Scientist: The site on this ArnR1-like winged helix-turn-helix protein from Clostridium homopropionicum mixes oily and aromatic side chains with charges of both signs. How can an antibody Fv cover the former while satisfying the latter?

The target sequence is: MVTELFLNEIYNRISYLAYLYENRTSSINYDKNRISVFNFNLLIKKGYIEVYEDNENKLVTITEKGIEFILSHIEDFKKVS

The starting Fv is: VH: QVQLVQSGAEVKKPGSSVKVSCKASGGSIDNLLISWVRQAPGQGLEWMGWIYPFFDATNYAQKFQGRVIITADESSNTAYMELNSLKSEDTAVYYCAKGILYRLSPSRVAFSFALDIWGQGTMVTVSS VL: DIVLTQTPLSLPVSLGDQASISCRSSQSFQDSNGISSGHWYLQKPGQSPKLLIYKVSDRFSGVPDRFSGSGSGTDFTLKISRVEAEDLGVYFCSQTTELLYVTFGAGTKLELK

Structure prediction before any mutation:
């Protein structure tokens, strides 16, 4: 697969996961302005996030796999810039 | 702590292919950017490409486009590099290495990486 | 295509000497609006390379503070304030462009006189 055409999609996926990590103690609703539906569903499929739907809410939680990714591989996000 | 262990040395004839394995332990390969870098005898380092299973993505250096295939098997926690149409110039030690990602700028969302954990290397000899 | 020119290719030293290795890129890197960044690796005989410096000047975990990196534009430099026996080997500079390209210099062999 040619990956250079999708750099921005890679960056948005990483940034969204970092956002959920930084706010992991808060209730977070899905926000399509922060991540595309495609990237959102891929993170669910890969097991990086979980979604709980409760009548009027679509709540998003980072998983242990997602936390491990952020802590092990994206050093700058550990510092909360 | 992530470790990368590679398959053993290989001797190949010109025109054949080689497939080197890189088994990760201490972390899931799903989360790793795995690069392949080679070093011809007495020579420097040459980047070949990477696989990033987090994104289901591969990227190849232009020199190797069309000859190299980098894959990952999540169930065995192993990455692979296959190099086709071997020539004597392909004789080298082949390394896998893990990326450590970092943000390039506080004002723009962009990332790059350095190679922080390296496998032990696999000697591939191509002789006629 | 990015080319890294590393100088010198061989650097004989005595233990305790200050050492300096230069890397020049054919294409500028920009650390403030960055699309690329520079790194340094050490490879000892019979071993895999090890990361010393990334993002031009940041020491990787466990790297002694006698190693320092600096640079801007097309040039970046590795300095060793006092060479120790464990520092001997081949030093490679590297430049990465986002997630797209990785280039290495030819290497500098740091060796005893």
């Amino acid at each position: 697969m040619v990956t250079e055409l999708f750099l921005n999609e890679i960056y948005n996926r990483i940034s969204y996961l970092a956002y959920l990590y930084e706010n992991r103690t808060s209730s977070i609703n899905y926000d399509k302005n922060r991540i595309s539906v495609f990237n959102f569903n891929l993170l669910i499929k890969k097991g990086y996030i979980e979604v709980y739907e409760d009548n009027e809410n679509k709540l998003v939680t980072i998983t242990e796999k997602g936390i491990e990714f952020i802590l092990s591989h994206i050093e700058d996000f550990k510092k909360v810039s | 702590q992530v470790q990368l262990v590679q398959s053993g040395a290989e001797v190949k004839k010109p025109g054949s292919s080689v497939k080197v394995s890189c088994k990760a332990s201490g972390g899931s390969i799903d989360n790793l950017l795995i690069s392949w870098v080679r070093q011809a005898p007495g020579q420097g380092l040459e980047w070949m490409g990477w696989i990033y299973p987090f994104f289901d993505a591969t990227n190849y250096a232009q020199k190797f486009q069309g000859r190299v295939i980098i894959t990952a098997d999540e169930s065995s926690n192993t990455a692979y590099m296959e190099l086709n149409s071997l020539k004597s110039e392909d004789t080298a030690v082949y390394y896998c290495a893990k990326g450590i990602l970092y943000r390039l700028s506080p004002s723009r969302v962009a990332f790059s990486f350095a190679l922080d954990i390296w496998g032990q290397g696999t000697m591939v000899t191509v002789s006629s | 295509d990015i080319v890294l020119t590393q100088t010198p290719l061989s650097l004989p030293v005595s233990l305790g000497d200050q050492a300096s290795i230069s890397c020049r890129s054919s294409q500028s890197f920009q650390d403030s609006n960055g699309i690329s960044s520079g790194h340094w690796y050490l490879q000892k005989p019979g071993q895999s390379p090890k990361l010393l410096i990334y993002k031009v000047s940041d020491r990787f975990s466990g790297v002694p503070d006698r190693f320092s990196g600096s640079g801007s534009g097309t040039d970046f430099t590795l300095k060793i304030s006092r060479v120790e026996a464990e520092d001997l080997g081949v030093y490679f500079c590297s430049q990465t462009t986002e997630l797209l390209y990785v280039t290495f210099g030819a290497g500098t062999k740091l060796e005893l006189k």

Colleague: Every structure and outcome here is computed, not measured. Numbering runs sequentially along each chain. Antibody residues are marked heavy or light, and all others are the target's.

Scientist: What would you expect from heavy Y52F, in CDR-H2?

Colleague: Stronger predicted binding, so it is carried forward. Either ring rests on Phe69, and neighboring heavy Phe54 now also reaches Ile14. Dropping the hydroxyl may suit these oily surroundings.

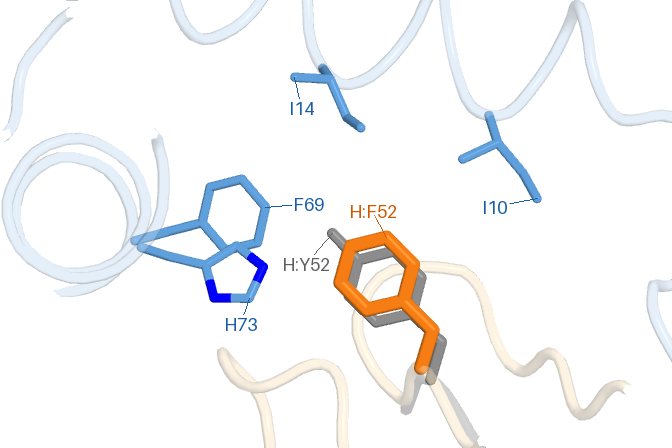
Heavy Y52F near Ile10, Ile14, Phe69 and His73, with old side chains gray, new ones orange and target residues blue. These views use one predicted model apiece and draw its polar contacts as dashes; the text goes by what most predictions agree on, which may be fewer bonds.

Scientist: Is the effect of heavy L33R with heavy F54S positive, negative or null?

Colleague: Negative, as modelled. Heavy Phe54 lies against Arg13, Ile14, Leu17, Leu43, Tyr48 and Phe69, while serine keeps only Tyr48. In CDR-H1, heavy Leu33 grazes His73 and arginine finds no steady partner. Either mutation could be responsible.

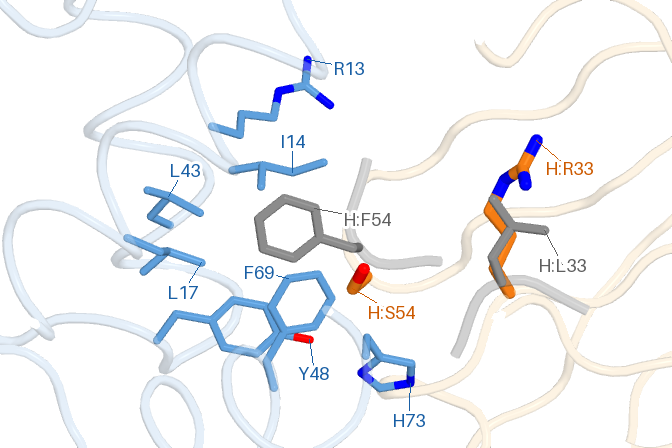
Heavy F54S and L33R near Arg13, Tyr48, Phe69 and His73.

Scientist: Would a candidate with heavy F54G and heavy F111Y bind less well than the best design so far?

Colleague: No, it is predicted to bind better, and both stay. Glycine gives up the ring's contacts, but heavy Phe55 extends onto Tyr48 and Phe69, apparently taking over. In CDR-H3, heavy Tyr111 retains Tyr11 and Ile14 and adds Ser15. This candidate alone cannot divide the credit.

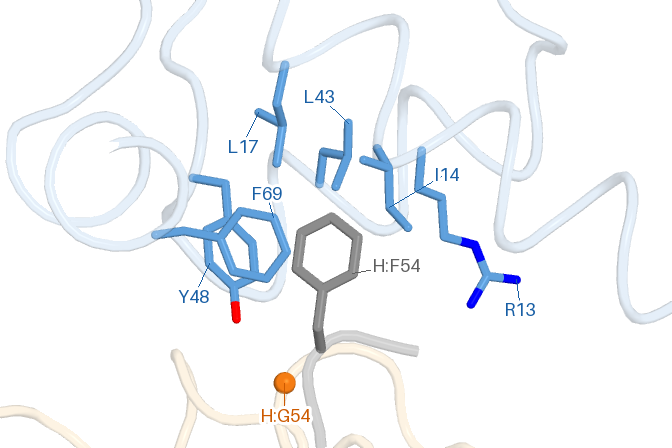
Heavy F54G near Arg13, Ile14, Leu17, Leu43, Tyr48 and Phe69.

Scientist: What's the effect of heavy I100P with light E98D?

Colleague: Negative, by prediction. Proline in CDR-H3 only brushes Glu75 and Lys78, where isoleucine sits snugly. In CDR-L3, glutamate's hydrogen bond to Tyr11 disappears, probably because aspartate is a carbon shorter.

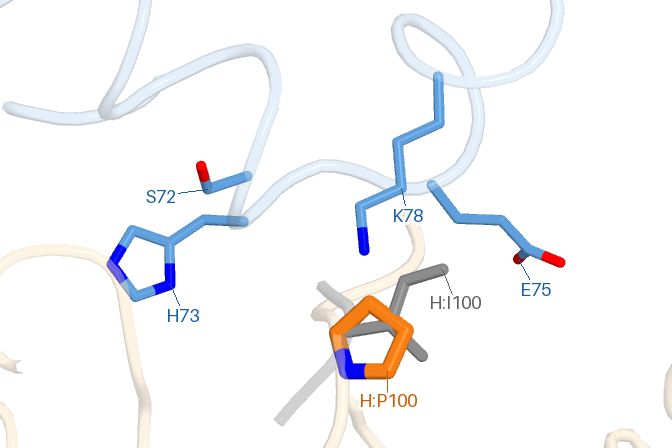
Heavy I100P near His73, Glu75 and Lys78.

Scientist: What would you expect from heavy L33I with heavy F55W?

Colleague: Roughly unchanged predicted binding, so neither is kept. Tryptophan covers the same Ile10, Arg13, Ile14, Tyr48 and Phe69 as phenylalanine, trading a backbone hydrogen bond to Arg13 for a bond to Tyr48. Heavy Ile33 loses leucine's faint touch on His73. Either ring seems to fit.

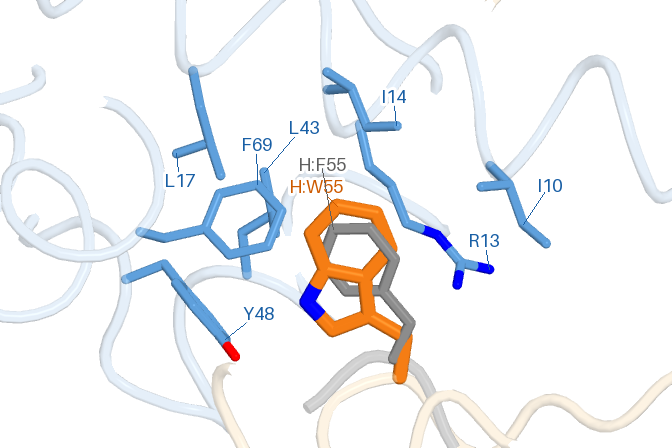
Heavy F55W near Ile10, Arg13, Ile14, Tyr48 and Phe69.

Scientist: Are heavy F55N and heavy V109P together positive, negative or null?

Colleague: Strongly negative, as computed. Small, polar asparagine keeps only Ile10 of the ring's partners, and heavy position 109 shifts from Tyr11 to Ser15. Uncovering the oily patch is a likely cause, though proline could also distort CDR-H3.

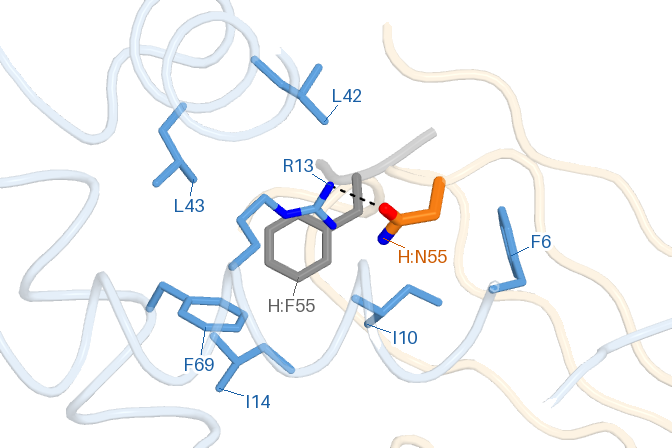
Heavy F55N near Ile10, Arg13, Ile14 and Phe69.

Scientist: Would heavy G54V, heavy I100Y and light D58Y together bind less well?

Colleague: Yes, the prediction is weaker. Valine settles on Tyr48 and Phe69 while heavy Phe55 loses Tyr48, suggesting competition. Heavy Tyr100 keeps Glu75 but exchanges Lys78 for His73. Light Tyr58 removes a like charge near Glu75 without making a steady contact.

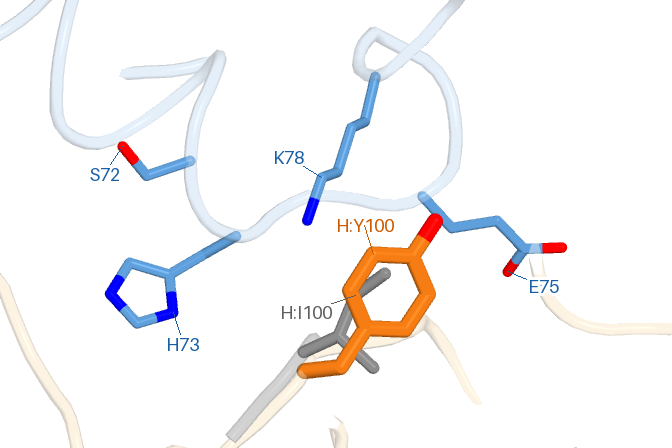
Heavy I100Y near His73, Glu75 and Lys78.

Scientist: How do heavy G54R and heavy L101W fare?

Colleague: Negative, and heavily so in prediction. No reliable bound arrangement emerges, so new contacts cannot explain it. Beforehand, heavy Leu101 nestles against His73 and Ile74, pairing its backbone with His73 and Glu75, and heavy Gly54 skims Lys46 and Tyr48. Crowding or charge repulsion is only a guess.

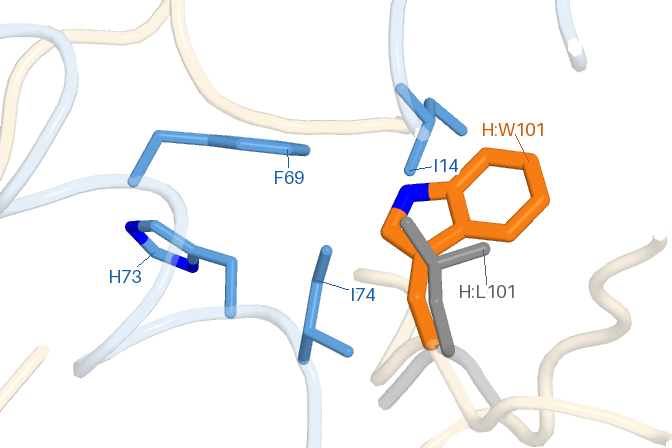
Heavy L101W near Ile14, Phe69, His73 and Ile74.

Scientist: What would you expect from heavy G54F alone?

Colleague: Weaker predicted binding. The ring regains its broad footprint, including Leu17 and Leu43, and takes the backbone hydrogen bond to Arg13 from heavy Phe55. In CDR-H1, heavy Asp30 and heavy Asn31 lose packing on Lys65 and Glu68. This isolates glycine as preferable here, perhaps because it lets neighboring residues seat better.

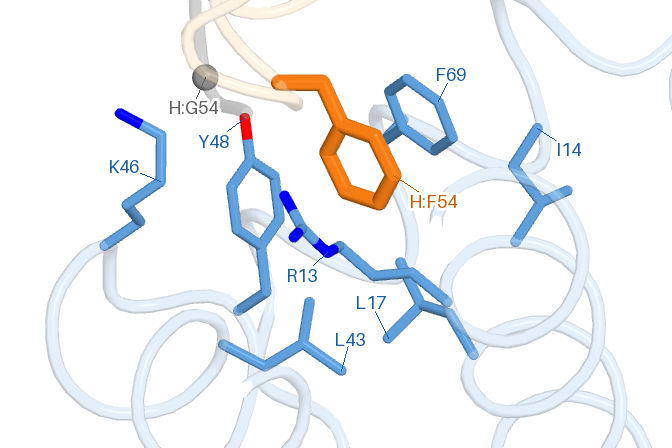
Heavy G54F near Arg13, Leu17, Leu43, Tyr48 and Phe69.

Scientist: Is combining heavy G54L, heavy L101I and heavy A110S positive, negative or null?

Colleague: Negative, as modelled. Heavy Leu54 moves onto Tyr48 and Phe69, and heavy Phe55 again loses Tyr48. Heavy Ile101 preserves the backbone pairing but loses packing on His73. Heavy Ser110 touches Tyr11 as alanine does. The blame cannot be separated.

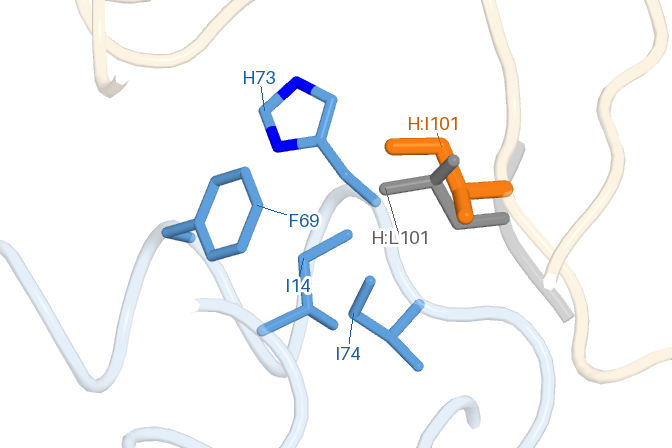
Heavy L101I near Phe69, His73 and Ile74.

Scientist: Would heavy I100L bind less well than the best design so far?

Colleague: No, about as well by prediction, so isoleucine stays. Both isomers lie against Glu75 and Lys78, suggesting that the branch position matters little.

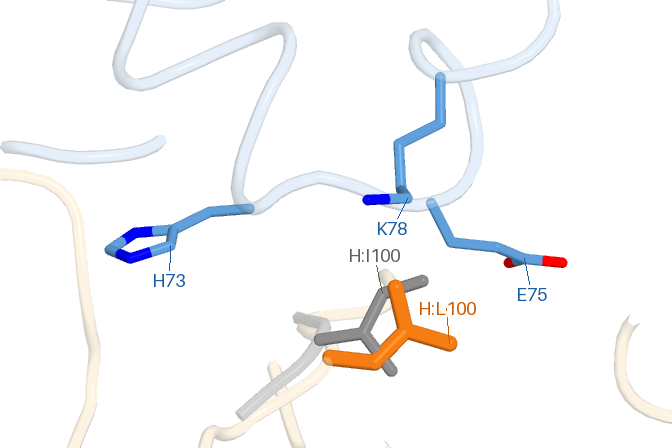
Heavy I100L near His73, Glu75 and Lys78.

Scientist: What about heavy Y102F, heavy R103M and light L100R?

Colleague: Positive, as computed, and all three are kept. Light Arg100 holds leucine's contact with Leu7 and adds a salt bridge to Glu4, plausibly using both its carbon stem and charged tip. Heavy Phe102 sits more firmly on Glu75 than tyrosine does, and heavy Met103 grazes Asp76 where arginine has no steady partner. Heavy Tyr111 also gains a hydrogen bond to Ser15. No single mutation can claim the gain.

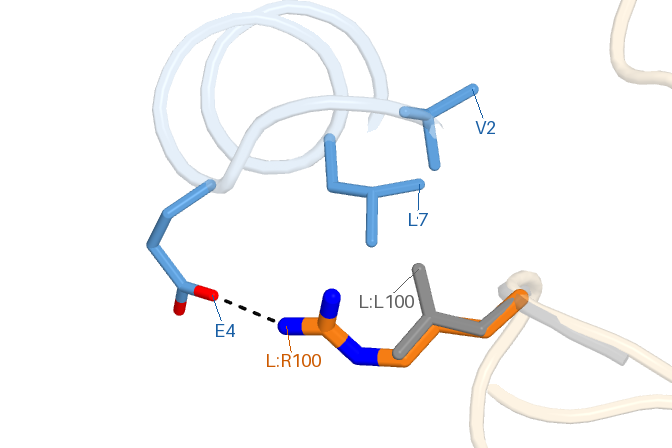
Light L100R near Val2, Glu4 and Leu7.

Scientist: What would you expect from heavy N31D, heavy G54T and light Y54A?

Colleague: Weaker predicted binding. Heavy Asn31 hydrogen-bonds to Glu68 and the Lys65 backbone, but aspartate, whose side chain cannot donate such bonds, turns to Tyr48. Threonine occupies Tyr48 and Phe69. In the framework, light Ala54 forfeits tyrosine's packing and hydrogen bond with Glu75. Any of these could contribute.

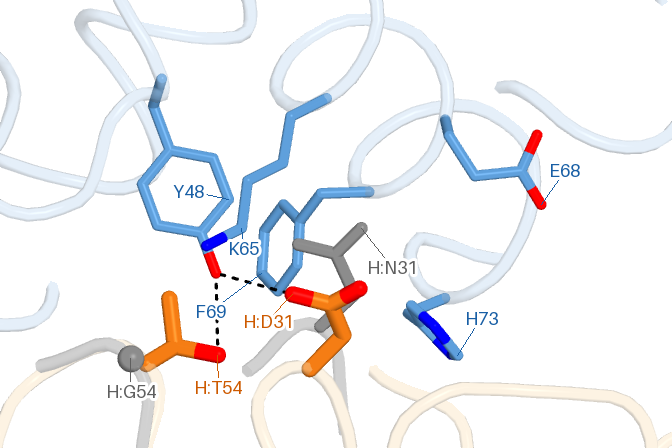
Heavy N31D and G54T near Tyr48, Lys65, Glu68 and Phe69.

Scientist: Is heavy N31D with heavy G54F positive, negative or null?

Colleague: Negative, by prediction. Aspartate keeps Phe69 but again exchanges asparagine's bonds for one to Tyr48. Heavy Phe54 returns to Leu17 and Leu43, and heavy Phe55 loses Tyr48. That ring is unfavorable alone in the earlier candidate, so aspartate's share is uncertain.

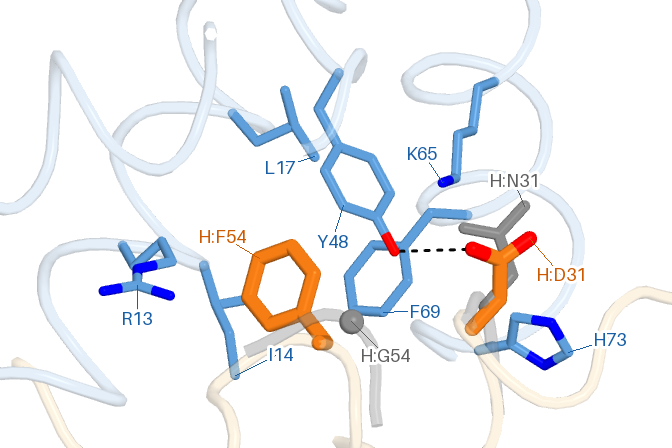
Heavy N31D and G54F near Arg13, Tyr48, Lys65 and Phe69.

Scientist: Would heavy G54F with light I35K bind less well?

Colleague: Yes, far less well in prediction. With the ring restored, heavy Phe55 loses Tyr48 and heavy Phe52 loses Ile10, while light Glu98 approaches the like-charged Glu4. Neither residue at light position 35, in CDR-L1, steadily touches the target, so contacts do not fully explain the size of the drop.

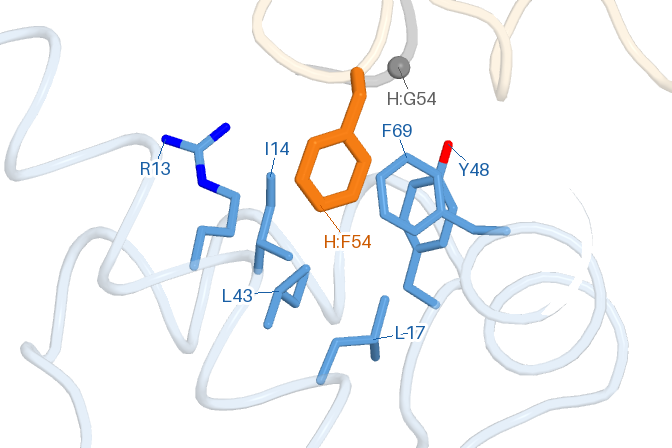
Heavy G54F near Arg13, Leu17, Leu43, Tyr48 and Phe69.

Scientist: Which design is best overall?

Colleague: The one carrying heavy Y52F, F54G, F111Y, Y102F and R103M, plus light L100R. It is predicted to bind far better than the start, with a confidently modelled interface.

Its sequence is: VH: QVQLVQSGAEVKKPGSSVKVSCKASGGSIDNLLISWVRQAPGQGLEWMGWIFPGFDATNYAQKFQGRVIITADESSNTAYMELNSLKSEDTAVYYCAKGILFMLSPSRVAYSFALDIWGQGTMVTVSS VL: DIVLTQTPLSLPVSLGDQASISCRSSQSFQDSNGISSGHWYLQKPGQSPKLLIYKVSDRFSGVPDRFSGSGSGTDFTLKISRVEAEDLGVYFCSQTTELRYVTFGAGTKLELK

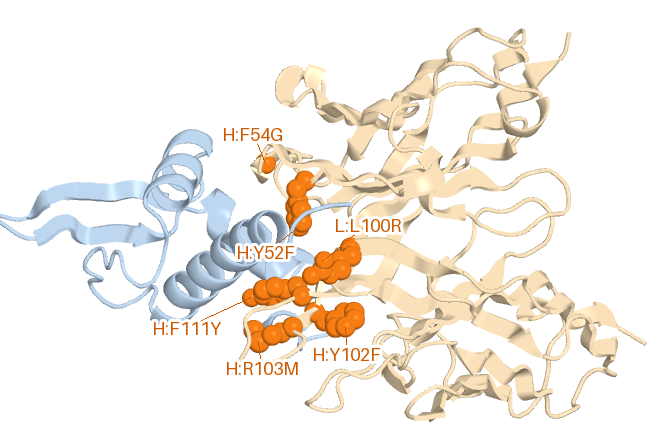
The final complex, with the target pale blue, the Fv pale orange and mutated side chains as orange spheres.

Scientist: What does this target want from a binder?

Colleague: The predictions favor an aromatic ring at heavy 55, covering Ile10, Ile14, Tyr48 and Phe69, with phenylalanine at heavy 52 and glycine at heavy 54. The best design also places heavy Tyr111 over Tyr11 and Ile14, heavy Leu101 along the His73 to Glu75 backbone, and isoleucine at heavy 100, where leucine serves equally.

Around that core, they favor matched polar partners: heavy Asn31 for Glu68, light Tyr54 for Glu75, light Glu98 for Tyr11 and light Arg100 for Glu4. Those assignments come from combined mutations and are less certain.

The clearest thing to avoid is phenylalanine at heavy 54, despite its many contacts. Candidates with other side chains there, a small polar residue at heavy 55, tryptophan at heavy 101 or prolines in CDR-H3 also have weaker predicted binding, though always alongside other mutations.